A helical histidine and the nanobody built around it

On one helix of this target sits a histidine, a residue that offers a flat ring to stack against and polar nitrogens to hydrogen-bond with. Around it lie small alanines, a few greasy side chains, and several charged ones, so a binder here has to satisfy quite different neighbors at once. The target is an ACT domain-containing protein from the Bacteroidota/Chlorobiota group, and the binder is a nanobody. Nothing here was measured in a laboratory: the structures and the effects on binding are all computed predictions.

Target sequence: MAKTKRVTYFKTRVEDRPGALLALAQDLKSKELGLIALKGVSQGGHGEILVVAKNADKLREHWNAAGILAEEGTAFLISGTDKTGALVKSLEALKEAGVNIVAIEAVAAGEKFGTVVWVDPADIEKTAQALRVK

Starting nanobody: QVQLVESGGGLVQAGGSLRLSCAASGSTSNIFAMGWYRQAPGKQRELVAVILSEDLKFYADSVEGRSTISSDNAKNTVYLQLSSLKPEDTAVYYCNAASWYSKRSVRFERYWGQGTQVTVSS

Predicted complex (target, then binder):
Amino acid sequence: MAKTKRVTYFKTRVEDRPGALLALAQDLKSKELGLIALKGVSQGGHGEILVVAKNADKLREHWNAAGILAEEGTAFLISGTDKTGALVKSLEALKEAGVNIVAIEAVAAGEKFGTVVWVDPADIEKTAQALRVK
Amino acid sequence: QVQLVESGGGLVQAGGSLRLSCAASGSTSNIFAMGWYRQAPGKQRELVAVILSEDLKFYADSVEGRSTISSDNAKNTVYLQLSSLKPEDTAVYYCNAASWYSKRSVRFERYWGQGTQVTVSS
């Protein structure tokens, strides 16, 4: 039912003000990066932005060249059409494997859902095994 | 080729302000980011601020709240306004531009100015 795969995320920080996220999204669109997920969190007067893009290599080059790549890492994308059931099964697998979730973002649109799960870097391989990801 | 020329550095008392300017010339059409880095004696060069557009700006923690980066698109010029200056802001400030080789390239090149000295006395 659900499909799970590894994805690369990239982190940057923007001013915590109206329009900053729009400006970032417009910049990402202008570079044709193929936005899969975008998470913005206000923290200490800044917006911490995490992005998952189809063209991860191009995003890496873009943000490295601009000097704004603060962090890069691995996350897991869970997608499918069985919203709550698929998510619960994935969370059960992580619990049984002893994986603590650092952050999770789940969104549903109509009958489809997408969830991005972040874990401690030390737990990446354990998470991949628990979620049956190659 | 892109050429960057900085100006506006100098000696200033702590608590004072400076405005740095960087003019870009040459093949500027593929520049996608411009910014300022600094290097204090014995330290590595570090980012101060970068602008991708007037609505998309980034600042190092050390200068956030005390700096503003802006651009004049008509003149290919980027400005860095520094205020509430501290002795630890003393450094050579370098303008930087990141440019794609072409509009379709994923490869880029960085260009640097020769630097302008900022000295903050206590």
């Amino acid at each position: 039912m659900a499909k799970t795969k590894r994805v690369t995320y990239f982190k940057t920080r923007v001013e915590d003000r109206p329009g900053a996220l729009l400006a970032l999204a417009q910049d990402l669109k202008s570079k044709e990066l193929g936005l899969i997920a975008l998470k913005g969190v206000s923290q200490g007067g800044h917006g911490e932005i995490l992005v998952v893009a189809k063209n991860a290599d191009k995003l890496r080059e873009h943000w490295n060249a601009a000097g704004i790549l603060a962090e890069e890492g691995t996350a897991f994308l869970i997608s499918g059409t069985d919203k709550t059931g698929a998510l619960v099964k994935s969370l059960e697998a992580l619990k049984e494997a002893g994986v603590n979730i650092v952050a999770i973002e789940a969104v549903a649109a109509g009958e489809k859902f997408g969830t991005v799960v972040w874990v401690d870097p030390a737990d990446i391989e354990k998470t991949a095994q628990a979620l049956r990801v190659k | 080729q892109v050429q960057l020329v900085e100006s506006g550095g100098g000696l200033v008392q702590a608590g004072g302000s400076l405005r740095l300017s960087c003019a870009a010339s040459g093949s500027t059409s593929n520049i996608f980011a411009m910014g300022w880095y600094r290097q204090a004696p014995g330290k590595q060069r570090e980012l101060v601020a970068v602008i991708l557009s007037e609505d998309l700006k980034f600042y190092a923690d050390s200068v956030e709240g005390r700096s503003t980066i802006s651009s004049d698109n008509a003149k290919n010029t980027v400005y860095l306004q520094l205020s509430s200056l501290k002795p630890e802001d003393t450094a050579v400030y370098y303008c930087n531009a990141a440019s794609w080789y072409s509009k379709r390239s994923v490869r880029f090149e960085r260009y640097w100015g020769q630097g302008t000295q900022v000295t903050v006395s206590s």

Residues are numbered sequentially along each chain. The histidine is His62 of the target. In the starting design, the binder's Phe32 and Trp100 rest against it, while Phe58 covers a strand at Thr12, Arg13 and Val14 and also reaches Ile68. Leu56 sits over Ala23, Leu24 and Asp27. At the edge, the binder's Asp61 forms a salt bridge with the target's Arg13. Each step below tries one or two substitutions on the current lead, which at first is this starting design.

What do Leu56Met and Phe58His do together in CDR2? Leu56 touches Ala23, Leu24 and Asp27 of the target, and Phe58 lies across Thr12, Arg13, Val14 and Ile68. The pair is predicted to impair binding, and the current lead stays. The model finds no dependable placement for either new side chain. Histidine is smaller and more polar than phenylalanine, which may suit this greasy contact less well, but the pair cannot say which change matters.

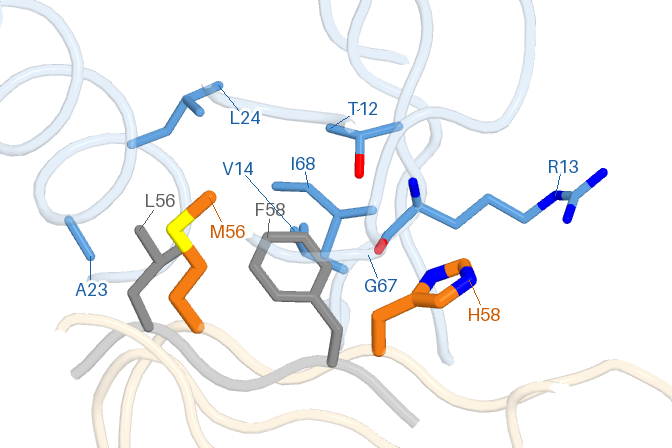
Leu56Met and Phe58His near Thr12, Arg13, Val14, Ala23, Leu24 and Ile68, with the old side chains gray, the new ones orange and the target's residues blue. Each close-up shows one of several predicted models, with close polar atoms joined by dashes; the discussion ignores those that don't recur across predictions.

What if position 56 carries a charge instead, with Leu56Lys, while CDR3 takes Val106Leu? Leu56 has the same neighbors as before, and Val106 leans on the target's Lys58. This is expected to be a weaker binder, so neither substitution is kept. Again no reliable contacts emerge for the new residues. A likely factor is the lysine's charge, set beside Ala23 and Leu24, though Val106Leu could share the blame.

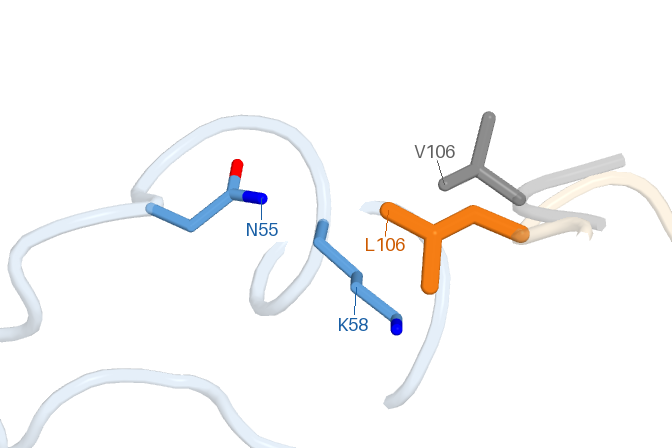
Val106Leu laid onto the earlier design's pose, near Asn55 and Lys58 of the target.

How does the interface respond to Phe58Tyr combined with Phe108Leu? Phe58 covers Thr12, Arg13, Val14 and Ile68, and Phe108, in CDR3, touches Ala65. The pair is predicted to be harmless, leaving binding about the same, and the current lead is unchanged. Tyr58 keeps Arg13, Val14 and Ile68 but loses Thr12, while Leu108 holds Ala65 and adds Glu61. Small gains and losses may simply cancel.

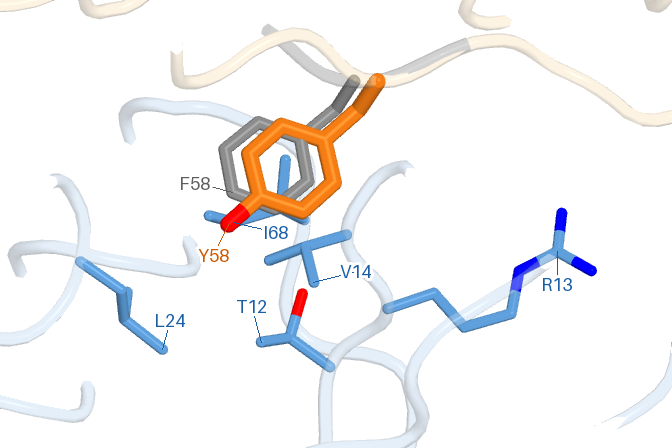
Phe58Tyr near Thr12, Arg13, Val14, Leu24 and Ile68 of the target.

What does a single added hydroxyl do in CDR1, with Phe32Tyr? Phe32 rests against the target's His62 and Ala65. A large predicted gain follows, and Tyr32 is carried forward in the new current lead. Its side chain now hydrogen-bonds to both the backbone and the side chain of His62, while its ring touches Lys31, His62 and Ala66. The hydroxyl is the only difference between the two residues, so it probably supplies those bonds.

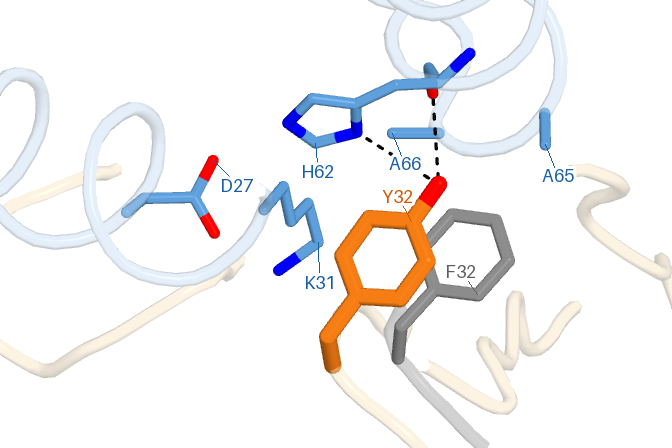
Phe32Tyr near Asp27, Lys31, His62, Ala65 and Ala66 of the target.

What do Glu54Ala and Arg110Gln change? Glu54 hydrogen-bonds to the target's Arg17 through its own backbone, and the side chain of Arg110 bonds to the backbone of Ala65 while also resting against that residue. Together they are predicted to impair binding, and both are dropped. Ala54 makes only slight contact with Arg17, and Gln110 still touches Ala65 but without the hydrogen bond. Losing these polar links is a plausible cause, but the two substitutions are not separated.

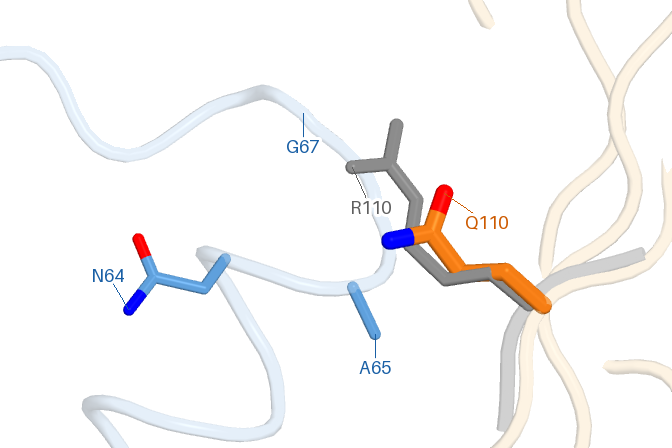
Arg110Gln near Asn64, Ala65 and Gly67 of the target.

How much do the quieter CDR2 residues matter, when Leu52Ile meets Ser53Asn? Leu52 only grazes Asp27 of the target, and Ser53 only grazes Ala23. The pair is predicted to be very harmful, so the current lead holds. The model no longer settles on a trustworthy arrangement. With so little contact there to lose, the contacts do not explain the size of the effect.

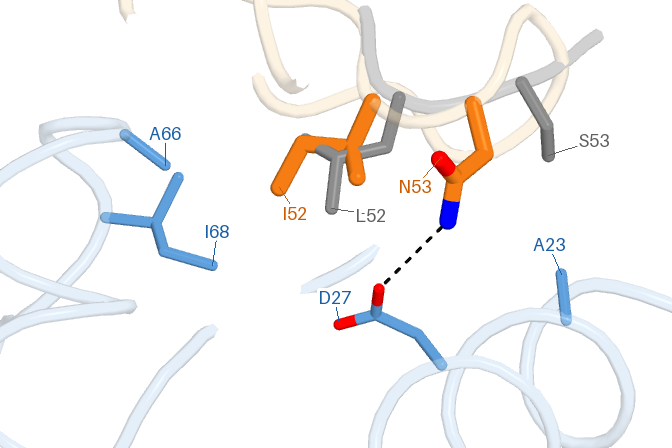
Leu52Ile and Ser53Asn near Ala23, Asp27, Ala66 and Ile68 of the target.

Does it matter whether position 33, next to the tyrosine, is alanine or serine? In Ala33Ser, the old residue sits snugly on the target's Ala66. The substitution is expected to give a much weaker binder and is not kept. Ser33 only skims Ala66, and Tyr32 loses both its contact with Ala66 and its hydrogen bond to the backbone of His62. Serine's polar hydroxyl may be a poor match for an alanine surface.

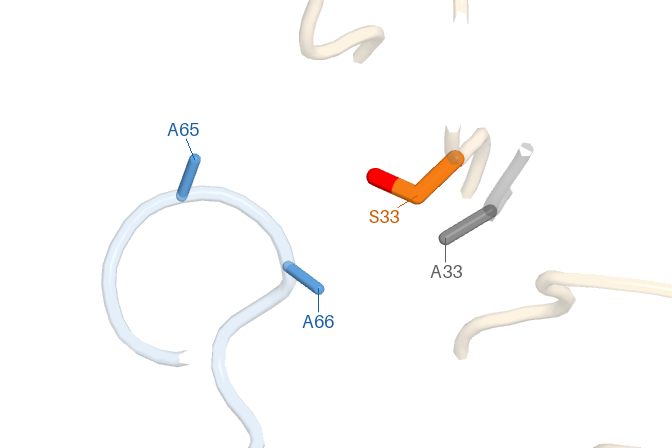
Ala33Ser near Ala65 and Ala66 of the target.

What happens when CDR2 trades its side chains around, with Leu52Phe and Phe58Met? Leu52 still only grazes Asp27, while Phe58 covers Thr12, Arg13, Val14 and Ile68. The pair is predicted to improve binding, and both substitutions join the current lead. Phe52 now touches Asp27, Ala66 and Ile68, whereas Met58 keeps Val14 and Ile68 but gives up Thr12 and Arg13. The larger ring at 52 may be what helps, although the two arrived together.

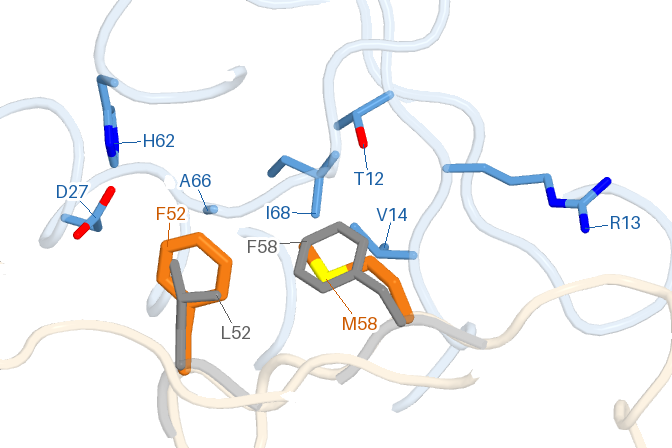
Leu52Phe and Phe58Met near Thr12, Arg13, Val14, Asp27, His62, Ala66 and Ile68 of the target.

Is a polar side chain enough at position 32, as in Tyr32Asn? Tyr32 touches Lys31 and His62 and hydrogen-bonds to both the backbone and the side chain of His62. The predicted loss is large, and Tyr32 stays. No dependable contacts remain for Asn32. Asparagine can hydrogen-bond, but it is smaller and has no aromatic ring, so it probably cannot cover the histidine in the same way.

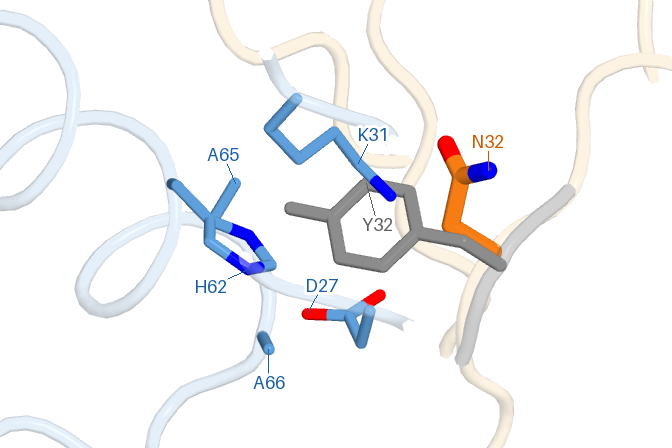
Tyr32Asn laid onto the earlier design's pose, near Asp27, Lys31, His62, Ala65 and Ala66 of the target.

What if one loop gains an aromatic ring while another gives one up, through Glu54Tyr and Phe108Gln? Glu54 holds Arg17 by its backbone, and Phe108 now lies against Lys31, Lys58, Glu61 and His62. The combination is predicted to be very harmful, and neither is adopted. The new residues have no reliable placement. Glutamine lacks the ring that spans those four neighbors, which may matter, but Glu54Tyr cannot be cleared.

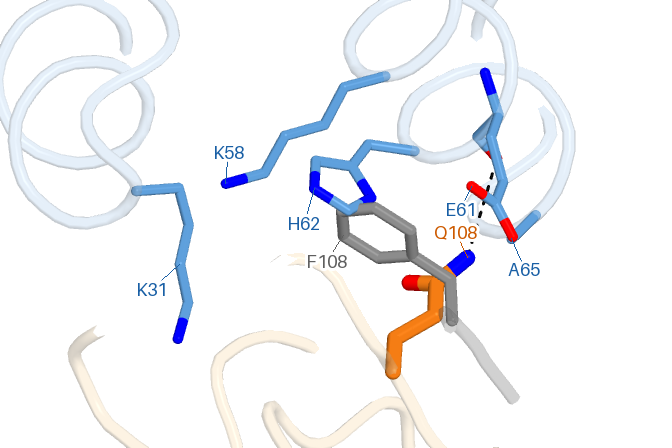
Phe108Gln near Lys31, Lys58, Glu61, His62 and Ala65 of the target.

How do two aromatic swaps, Phe52Trp and Trp100Tyr, play out? Phe52 touches Asp27, Ala66 and Ile68, and Trp100 touches Ser30, Lys31 and Lys58. This version is expected to be a far weaker binder, so the current lead stands. Trp52 loses Asp27, and Met58 loses Val14. Tyr100 keeps Lys31, reaches Ala65 and gains a hydrogen bond to His62, yet that does not rescue the prediction. The lost contacts may outweigh the new bond.

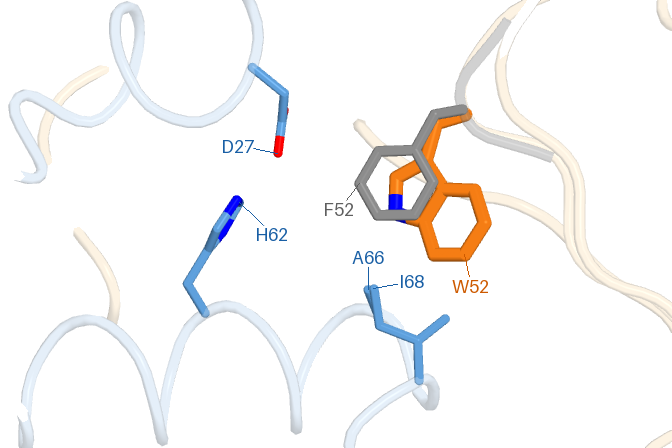
Phe52Trp near Asp27, His62, Ala66 and Ile68 of the target.

What does returning the ring to position 58 do, with Met58Phe, alongside Val106Gly? Met58 touches Val14 and Ile68, and Val106 no longer has any steady contact with the target. The pair is predicted to be helpful, and both are carried forward. Phe58 again spans Thr12, Arg13, Val14 and Ile68, while Gly106 makes no steady contact either. The wider reach of the ring is a likely contributor, though the glycine's share is unknown.

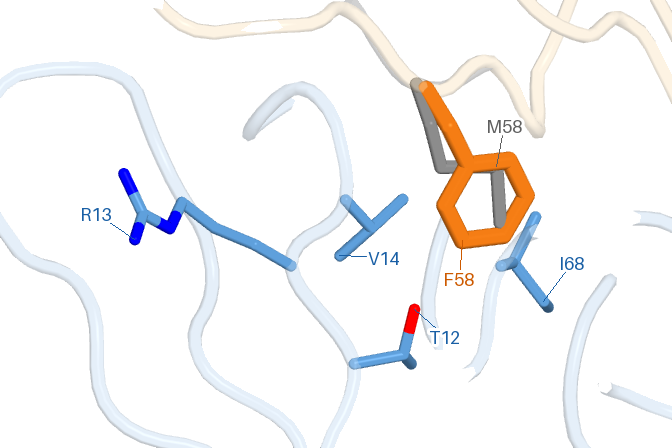
Met58Phe near Thr12, Arg13, Val14 and Ile68 of the target.

Is a bigger ring useful at two places at once, with Phe52Trp and Phe108Trp? Phe52 touches Asp27, His62, Ala66 and Ile68, and Phe108 touches Lys31, Glu61 and His62. The pair is predicted to impair binding, and both phenylalanines remain. Trp52 keeps all its neighbors, and Trp108 even gains a hydrogen bond to His62, but the binder's Asp55 loses its salt bridge with Arg17. On balance, the contacts do not clearly account for the loss.

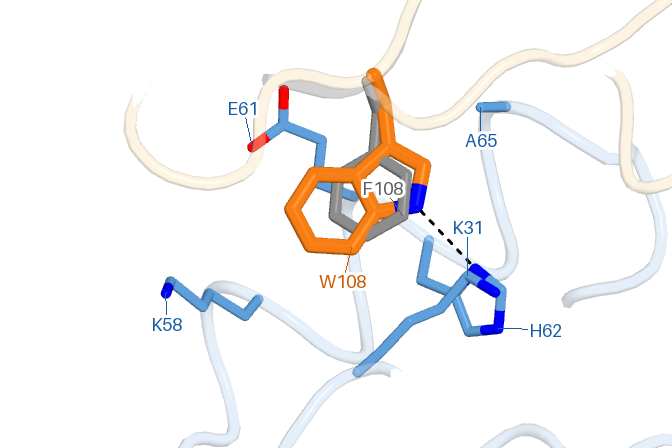
Phe108Trp near Lys31, Lys58, Glu61, His62 and Ala65 of the target.

What does a negative charge do in this pocket, with Phe52Asp and Phe58Tyr? The old residues are the same Phe52, over Asp27, His62, Ala66 and Ile68, and Phe58, over Thr12, Arg13, Val14 and Ile68. A large predicted loss results, and the current lead is kept. Neither new side chain finds a credible position. Asp52 would sit near the target's own Asp27, and two like charges tend to repel, but the pair leaves the cause shared.

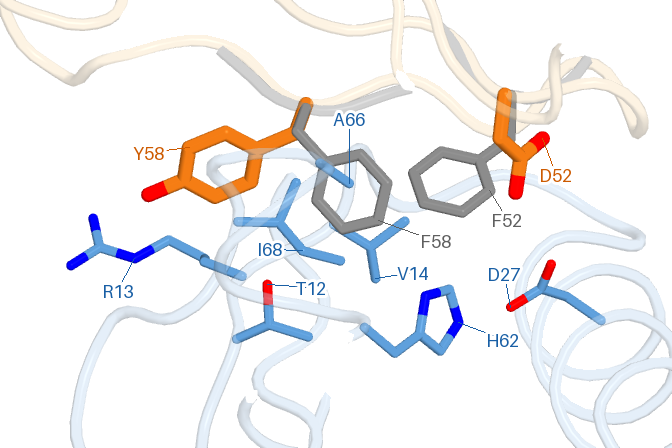
Phe52Asp and Phe58Tyr laid onto the earlier design's pose, near Thr12, Arg13, Val14, Asp27, His62, Ala66 and Ile68 of the target.

Can position 58 be simply greasy, without a ring, as in Phe58Leu? Phe58 spans Thr12, Arg13, Val14 and Ile68. The substitution is predicted to impair binding severely, so Phe58 stays. The model gives no dependable contacts for Leu58. Leucine is smaller than phenylalanine and probably cannot cover the same stretch of the target.

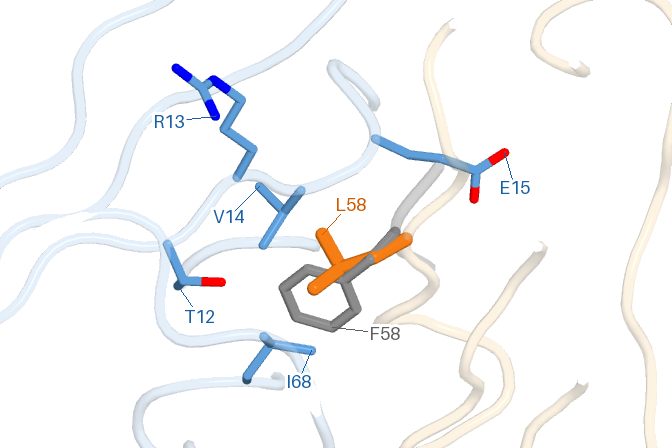
Phe58Leu near Thr12, Arg13, Val14, Glu15 and Ile68 of the target.

What about a larger ring against the histidine, with Tyr32Trp? Tyr32 touches Lys31, His62 and Ala66 and makes two hydrogen bonds to His62. The result is expected to be a much weaker binder, and Tyr32 is retained. Trp32 touches the same three residues but makes neither bond. Trp100 and Gly106 pick up contacts with His62, while Val50, Phe52 and Ala98 each lose one with the target. The missing hydrogen bonds are the likeliest reason.

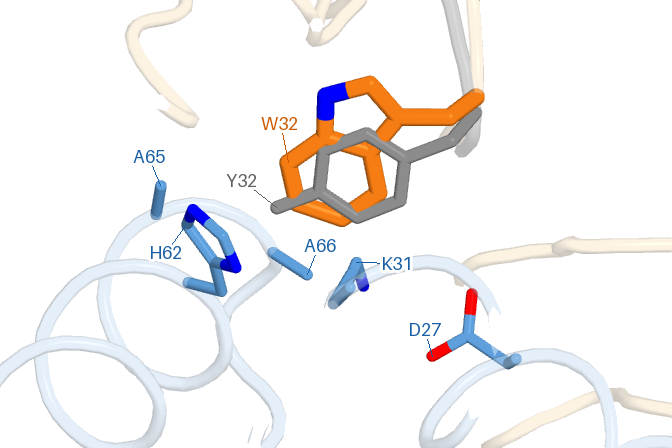
Tyr32Trp near Asp27, Lys31, His62, Ala65 and Ala66 of the target.

How particular is position 56 about shape, when Leu56Ile keeps the same atoms in a different branching pattern? Leu56 touches Val14, Ala23 and Leu24. The predicted loss is large, and the leucine stays. Ile56 keeps Ala23 and Leu24 but loses Val14. The different branching may fit less well, though one lost contact hardly explains so large an effect.

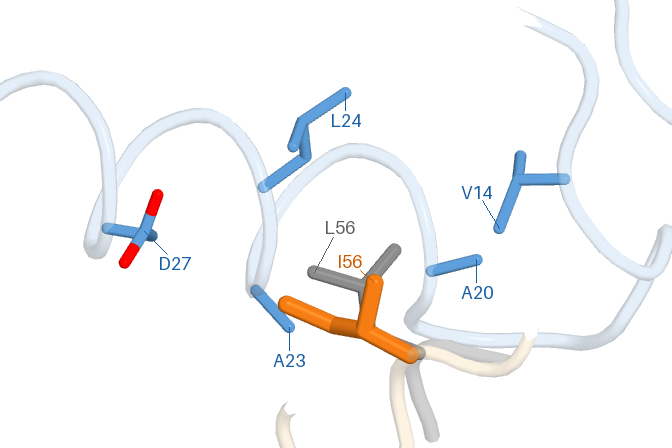
Leu56Ile near Val14, Ala20, Ala23, Leu24 and Asp27 of the target.

The best design overall is therefore the lead from the Met58Phe and Val106Gly step. It differs from the start by Phe32Tyr, Leu52Phe and Val106Gly, and is predicted to be a far stronger binder.

Final nanobody: QVQLVESGGGLVQAGGSLRLSCAASGSTSNIYAMGWYRQAPGKQRELVAVIFSEDLKFYADSVEGRSTISSDNAKNTVYLQLSSLKPEDTAVYYCNAASWYSKRSGRFERYWGQGTQVTVSS

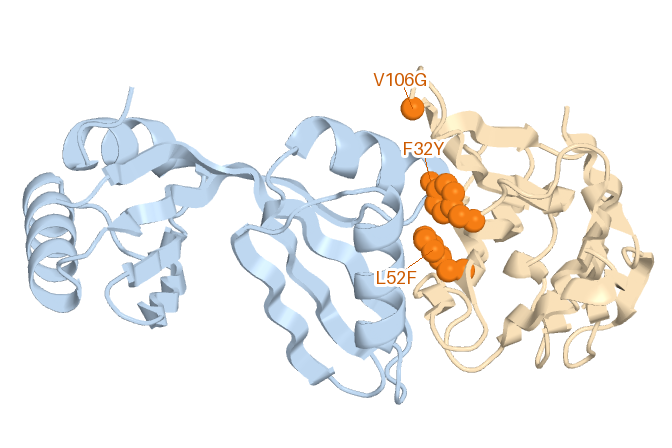
The whole final complex, with the target in pale blue, the binder in pale orange, and the side chains that differ from the start as orange spheres.

What, then, does this target want from a binder? The predictions favor a tyrosine at position 32, with both a ring and a hydroxyl for His62; phenylalanine, asparagine and tryptophan all fare much worse there. Beside it, position 33 favors a small, nonpolar alanine against Ala66, and serine is a poor substitute.

In CDR2, position 56 favors leucine over Val14, Ala23 and Leu24. Isoleucine alone is predicted to be costly, and methionine and lysine appear only in losing pairs. Position 58 favors phenylalanine across Thr12 to Val14 and Ile68: leucine alone does badly, histidine fails in a pair, tyrosine gives mixed results in pairs, and methionine was only a stopgap within a helpful one. Position 52 seems to favor phenylalanine near Asp27, Ala66 and Ile68, while isoleucine, tryptophan and aspartate all sit in losing pairs, so that lesson is less certain.

In CDR3, an aromatic Phe108 looks useful near Lys31, Glu61 and His62, and Arg110 suits the backbone of Ala65, but both were changed only alongside other residues. The binder's acids facing Arg13 and Arg17, Asp61 and Asp55, make sense by charge but were never substituted. The predictions advise against putting charge into the greasy CDR2 contacts, or trading away the hydrogen bonds to His62 for sheer size.